User: The target is a tail protein from Eubacteriales: MDTNYRGYLMKVSDYVVSGKFFQEYKSTPNRQSDLNPWTDSTGLTHRNVLPHTRSTITFTTPPLYLEDKIELQRHFPKRTLVVIEYWNDETNDYASGNFYIPDVEFSVLMSYENTVLYRPITFELIEY

The starting nanobody is: EVQLVESGGGLVQAGGSLRLSCVASGIESGLNDAAWYRQPPGNERDWVATIKGDLPAYADSVKGRFTVSRDNAKNTLYLQMNSLEPEDTATYYCWDMDENIWGQGTLVTVSS

In silico complex, binder last:
């Protein structure tokens, strides 16, 4: 069976993020919110689902050397809106959206004379 | 098509040693940026060691006991595991990071 999958999980603007950066990749596509949900006297929940959808993507890198960290980092500026095309597991097709990136923590495992090795870095991507 | 095959796993007593191999086929020179991961029974996959060029690095839990190396002539990545502990029991996986492919894994069981 042919699919719409083109060999990458996400592209930021014109940059295809290599699978080498994904030690772990998780997404919750097309999330919706409930306006004033309530449970009636029979136990049935009434949700009033809002139509706006927002995806969340979280990925964790492998341990990265400085040069690979810098390559990845410049495409994921914190507290900035970035346009991401991603594989949407609910639609089985690519979707595009504007994503916000919270503050990122960096943890150094080893420093060398000419490079640094970072522990796995977690990026959380929150669609508007 | 590039494939990775791990071997060398087995049952070993605590304090013993094993050497794991990961052979890359379908590519003339693979495993240049490569790693070993392990998945203990019922747990998530954990990083063990990485080699980028000739620069190795190790997780804290294995540092001083494990050594990663590569033989370019044989297109093979090795993991020498010494002073094995029951906590090292896991399926060990090889990852060619540039090709983004994984091997099928080789099981290591360390008995106390």

Where do they meet?

Reply: Structures and outcomes here are all computed, not measured. Numbering runs sequentially along each chain, without an antibody scheme.

The site centres on target Pro62, Pro63 and Tyr65, bordered by acidic Glu67 and Asp68 and basic Lys20. The binder's CDR2 covers Tyr65, while CDR3 rests on Gly19, Lys20 and Pro62. In the framework, Trp47 lies against target Pro63 and Leu109, and Tyr37 hydrogen-bonds to target Gln23.

User: Is the K52R/N100I variant a stronger or weaker binder than the start?

Reply: Much weaker, by prediction. In CDR2, Lys52 originally forms a salt bridge with target Asp68, while CDR3's Asn100 touches target Gly19. The variant has no reliable pose. Arginine keeps the charge with a bulkier tip, but either swap could be responsible.

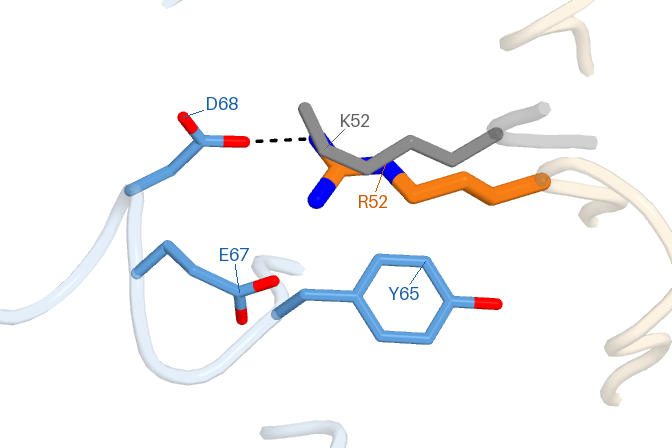
K52R beside target Tyr65, Glu67 and Asp68, with the old side chain gray, the new one orange and target residues blue. Only one of the repeated predictions is pictured each time, with dashes for its possible hydrogen bonds; the discussion ignores those that don't recur across predictions.

User: D33S/T50Y/P56A/D98S would impair recognition of the target. True?

Reply: True, predicted recognition falls sharply. Binder Asp33 sits near the like charge of target Asp68, and the other three residues only graze the target. Removing that charge sounds helpful, but the combination cannot be placed with confidence, leaving the cause open.

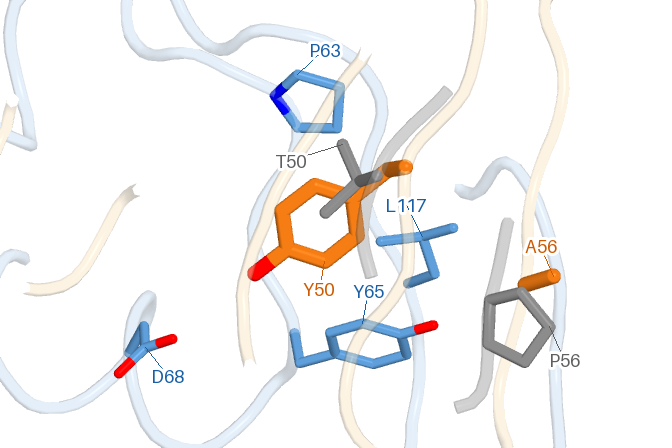
T50Y and P56A with target Pro63, Tyr65, Asp68 and Leu117.

User: Would K52L/A57S/M97I/D98E make a stronger or weaker candidate?

Reply: Far weaker, the predictions suggest. Leucine cannot keep Lys52's salt bridge, and isoleucine reshapes the side chain resting on target Pro62. Either might matter, but no dependable pose separates the four swaps.

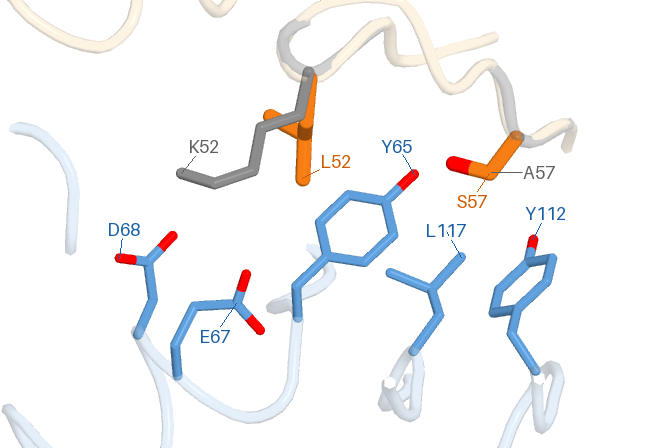
K52L and A57S, laid onto the earlier pose, with target Tyr65, Asp68 and Leu117.

User: Is L55R stronger or weaker than the running best?

Reply: Neither; predicted binding is about on par. CDR2's Leu55 touches target Tyr65 and Tyr112, with a backbone hydrogen bond to Tyr65. Arginine still leans on Tyr65 but exchanges the other contacts for a salt bridge to target Glu67, apparently an even trade. The start remains the running best.

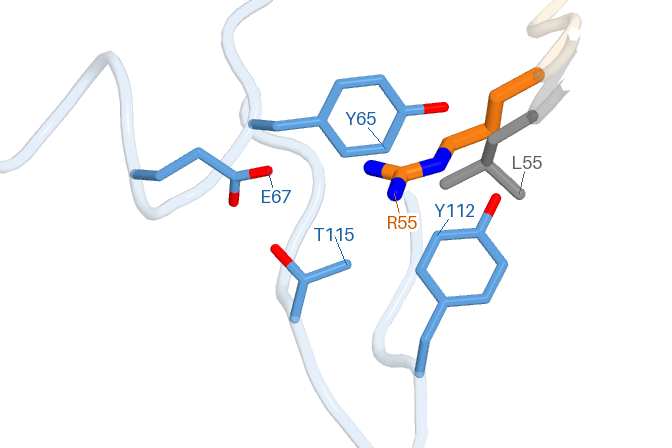
L55R with target Tyr65, Glu67 and Tyr112.

User: K52I/W95L would impair recognition. True?

Reply: True, modelled recognition suffers. The binder gives up both the charge facing target Asp68 and the broad CDR3 ring against target Lys20 and Pro62. No clear pose emerges, and either loss could contribute.

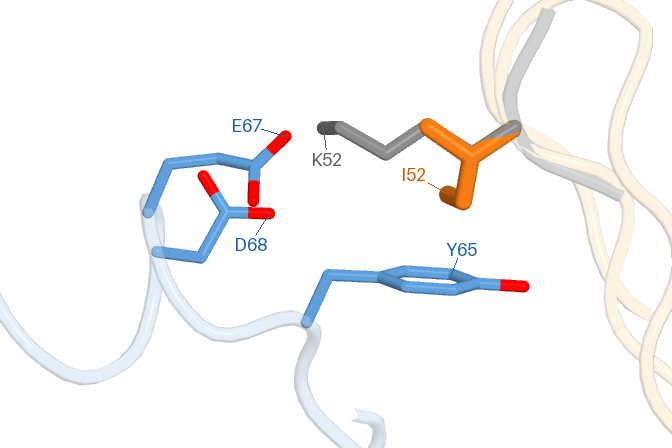
K52I, laid onto the earlier pose, with target Tyr65, Glu67 and Asp68.

User: Would K52R/A57V be a stronger or weaker candidate?

Reply: Much weaker, as computed, with no trustworthy pose. Binder Ala57 originally brushes target Tyr65, Tyr112 and Leu117. A second setback involving Arg52 suggests that charge alone may not replace lysine, though neither trial isolates it.

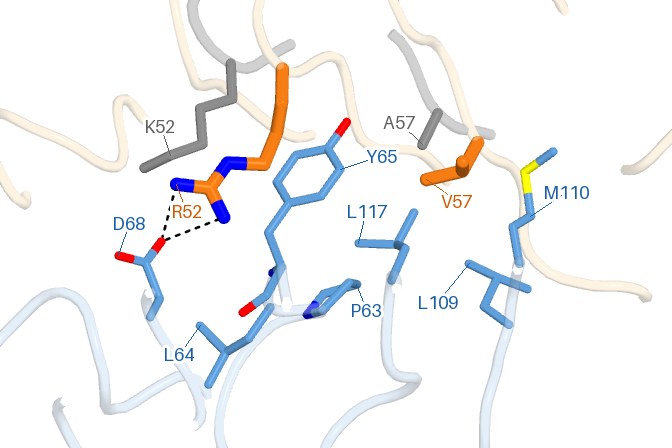
K52R and A57V with target Tyr65, Asp68 and Leu117.

User: Is P56I a stronger or weaker binder than the running best?

Reply: It is predicted to be far weaker. Binder Pro56 only skims target Tyr65 and Tyr112, and the variant's placement is uncertain, so contacts don't explain this. Proline's rigid backbone may help shape CDR2 in this particular sequence.

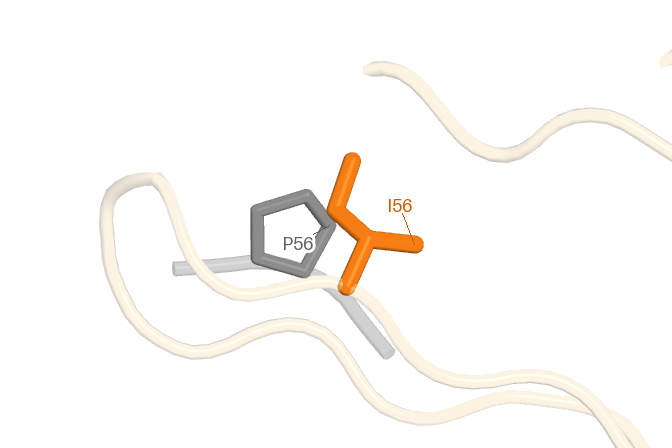
P56I, with no target residue near enough to draw.

User: M97K would impair recognition. True?

Reply: True, recognition is expected to decline. Binder Met97 rests on target Pro62; lysine instead lies against target Lys20 and pairs with Asp68. Binder Lys52 loses its own bridge to Asp68 while gaining a backbone hydrogen bond to Tyr65, and binder Asn100 shifts from Gly19 to Lys20. The binder's two lysines seem to compete for one acid.

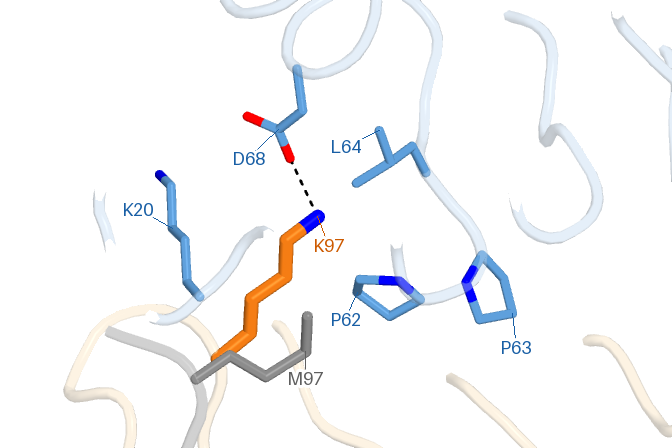
M97K with target Lys20, Pro62 and Asp68.

User: Would K52Y/N100S be a stronger or weaker candidate?

Reply: Far weaker in the predictions, without a settled pose. Tyrosine cannot form the salt bridge to target Asp68, and serine shortens the side chain meeting target Gly19. Their separate effects are unknown.

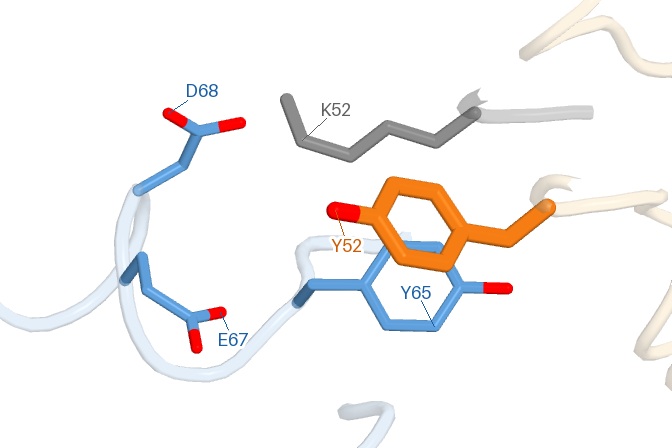
K52Y with target Tyr65, Glu67 and Asp68.

User: Is P56M stronger or weaker than the running best?

Reply: Predicted binding is much weaker. Flexible methionine, like isoleucine, yields no convincing pose, again suggesting that the starting CDR2 depends on proline for shape more than contact. Nothing has been carried forward so far.

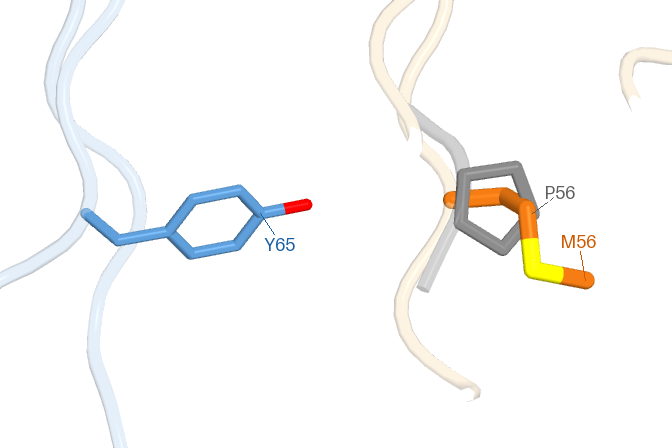
P56M with target Tyr65.

User: D33Y would impair recognition. True?

Reply: Not true; predicted recognition improves. In CDR1, Asp33 puts a negative charge near target Asp68. Tyrosine instead hydrogen-bonds to that acid and nestles against it and target Tyr65, plausibly turning repulsion into attraction. This becomes the running best.

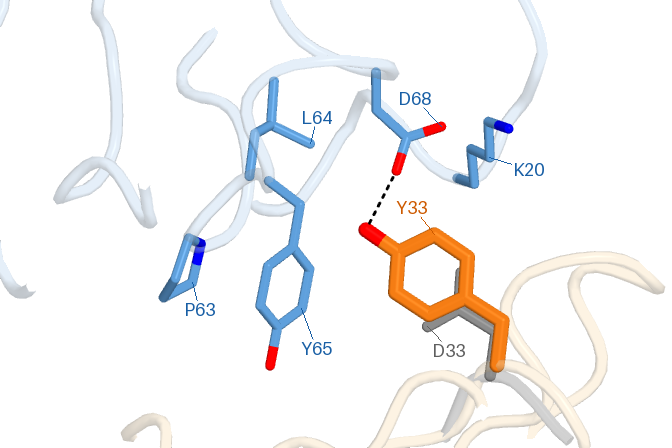
D33Y with target Lys20, Tyr65 and Asp68.

User: Would adding T50F/L55R make a stronger or weaker candidate?

Reply: Stronger, the predictions suggest, and both swaps are kept. CDR2's Thr50 hardly reaches target Tyr65, whereas phenylalanine meets Pro63, Tyr65 and Leu117, a patch suited to a nonpolar ring. Arg55 keeps contact with Tyr65 but loses leucine's backbone hydrogen bond and Tyr112 contact. Binder Trp47 gains target Pro120, while binder Tyr33 slips off Tyr65. Since L55R alone is neutral in the starting design, Phe50 may contribute more, though it is not isolated.

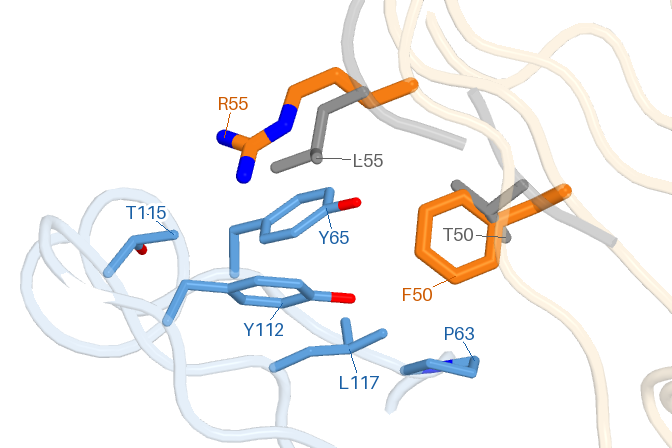
T50F and L55R with target Pro63, Tyr65 and Leu117.

User: Is Y33D/F50T/R55Y/N100D stronger or weaker than that running best?

Reply: Far weaker, as modelled. It restores the acid near target Asp68, removes Phe50's ring, replaces the arginine on target Tyr65 and adds an acid at the position touching target Gly19. Without a reliable pose, the blame cannot be divided.

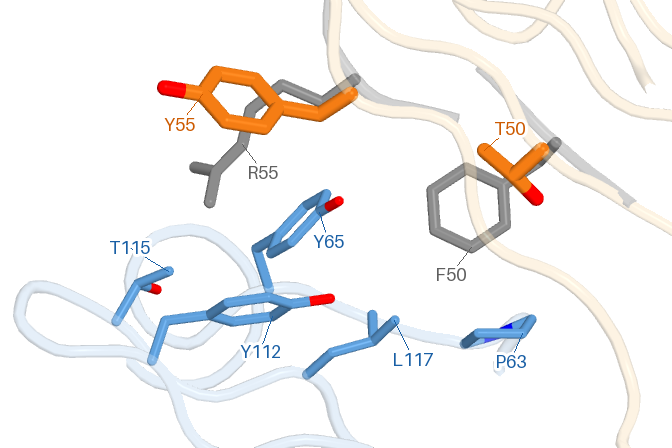
F50T and R55Y, laid onto the earlier pose, with target Pro63, Tyr65 and Leu117.

User: N32Y/A34V/F50T/P56I would impair recognition. True?

Reply: Not true; computed recognition improves, making this the running best. The contacts don't explain why. CDR1 positions 32 and 34 have no lasting target contact before or after, Thr50 gives up phenylalanine's packing, and Ile56, like proline, only grazes target Tyr65. Binder Trp47 also loses target Pro120, and binder Asp60 loses a salt bridge to target Arg119. P56I alone harms the starting design, so its effect may depend on the surrounding loops.

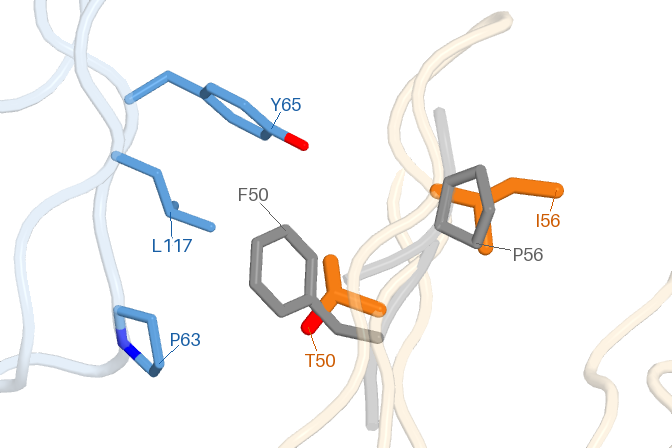
F50T and P56I with target Pro63, Tyr65 and Leu117.

User: Would W95Y be a stronger or weaker candidate?

Reply: Much weaker, by prediction, with no secure placement. Binder Trp95 spans target Lys20 and Pro62. Tyrosine is aromatic too, so this single swap suggests that tryptophan's larger size or its shape matters.

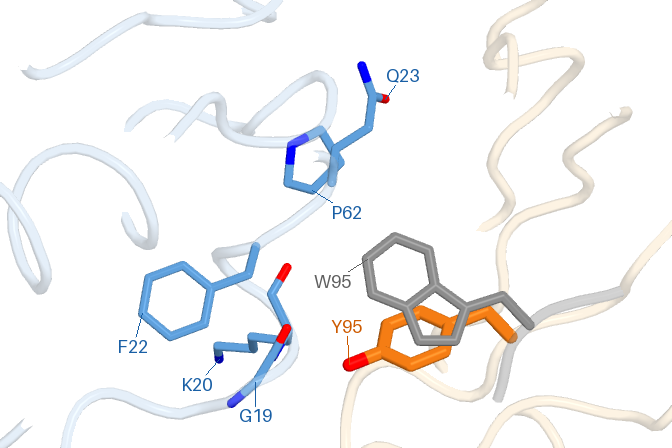
W95Y with target Lys20, Gln23 and Pro62.

User: Is Y33R/K52H/R55K/A57H stronger or weaker than the running best?

Reply: It is expected to be far weaker. Binder Lys52 and Arg55 currently bridge to target Asp68 and Glu67, respectively, while Tyr33 and Ala57 touch the target lightly. Mostly neutral histidine at 52 and shorter lysine at 55 might disrupt those bridges, but no firm pose confirms it.

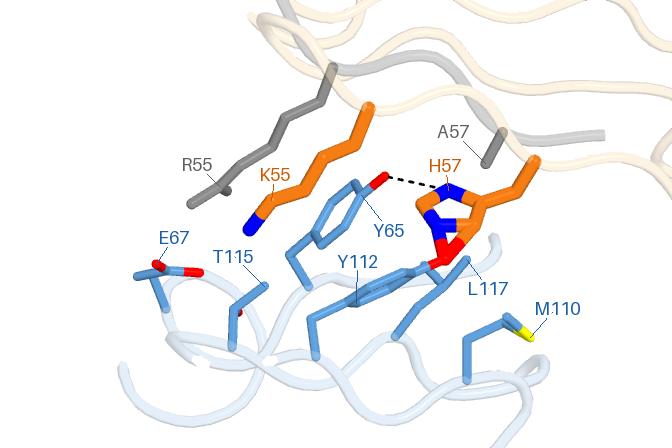
A57H and R55K with target Tyr65, Glu67, Tyr112 and Leu117.

User: Which design is best overall, and what does this target want?

Reply: The best carries N32Y/D33Y/A34V/L55R/P56I, has a confidently modelled interface, and is predicted to bind far better than the start: EVQLVESGGGLVQAGGSLRLSCVASGIESGLYYVAWYRQPPGNERDWVATIKGDRIAYADSVKGRFTVSRDNAKNTLYLQMNSLEPEDTATYYCWDMDENIWGQGTLVTVSS

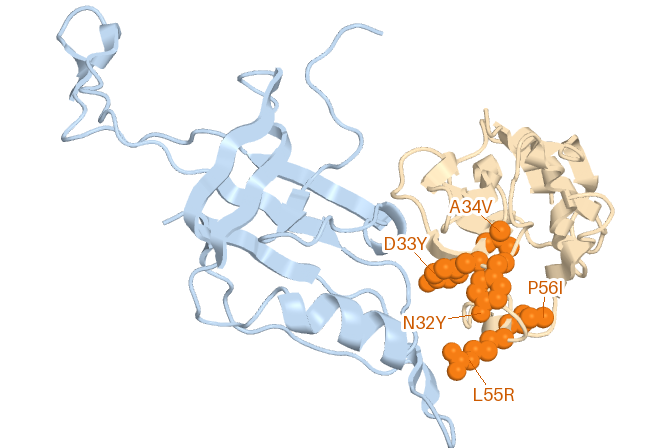
The final complex, with the target pale blue, the binder pale orange and side chains that differ from the start as orange spheres.

The predictions favor positive CDR2 side chains that lie along target Tyr65 and reach its acidic neighbours: Lys52 for Asp68 and, less decisively, Arg55 for Glu67. Every trial replacing Lys52 fares worse, although each includes other swaps. At binder position 33, tyrosine is preferred to aspartate.

They also favor large, nonpolar side chains over the target's prolines, with binder Trp95 and Met97 on Pro62. Binder Trp47 on Pro63 and Leu109, Tyr37 on Gln23 and Asn100 on Gly19 complete the interface, though none of these three is tested alone.

The predictions argue against an acid near target Asp68, a smaller side chain at binder position 95 and a competing lysine at 97. Lightly contacting loop positions such as 56 are best judged together with the surrounding sequence.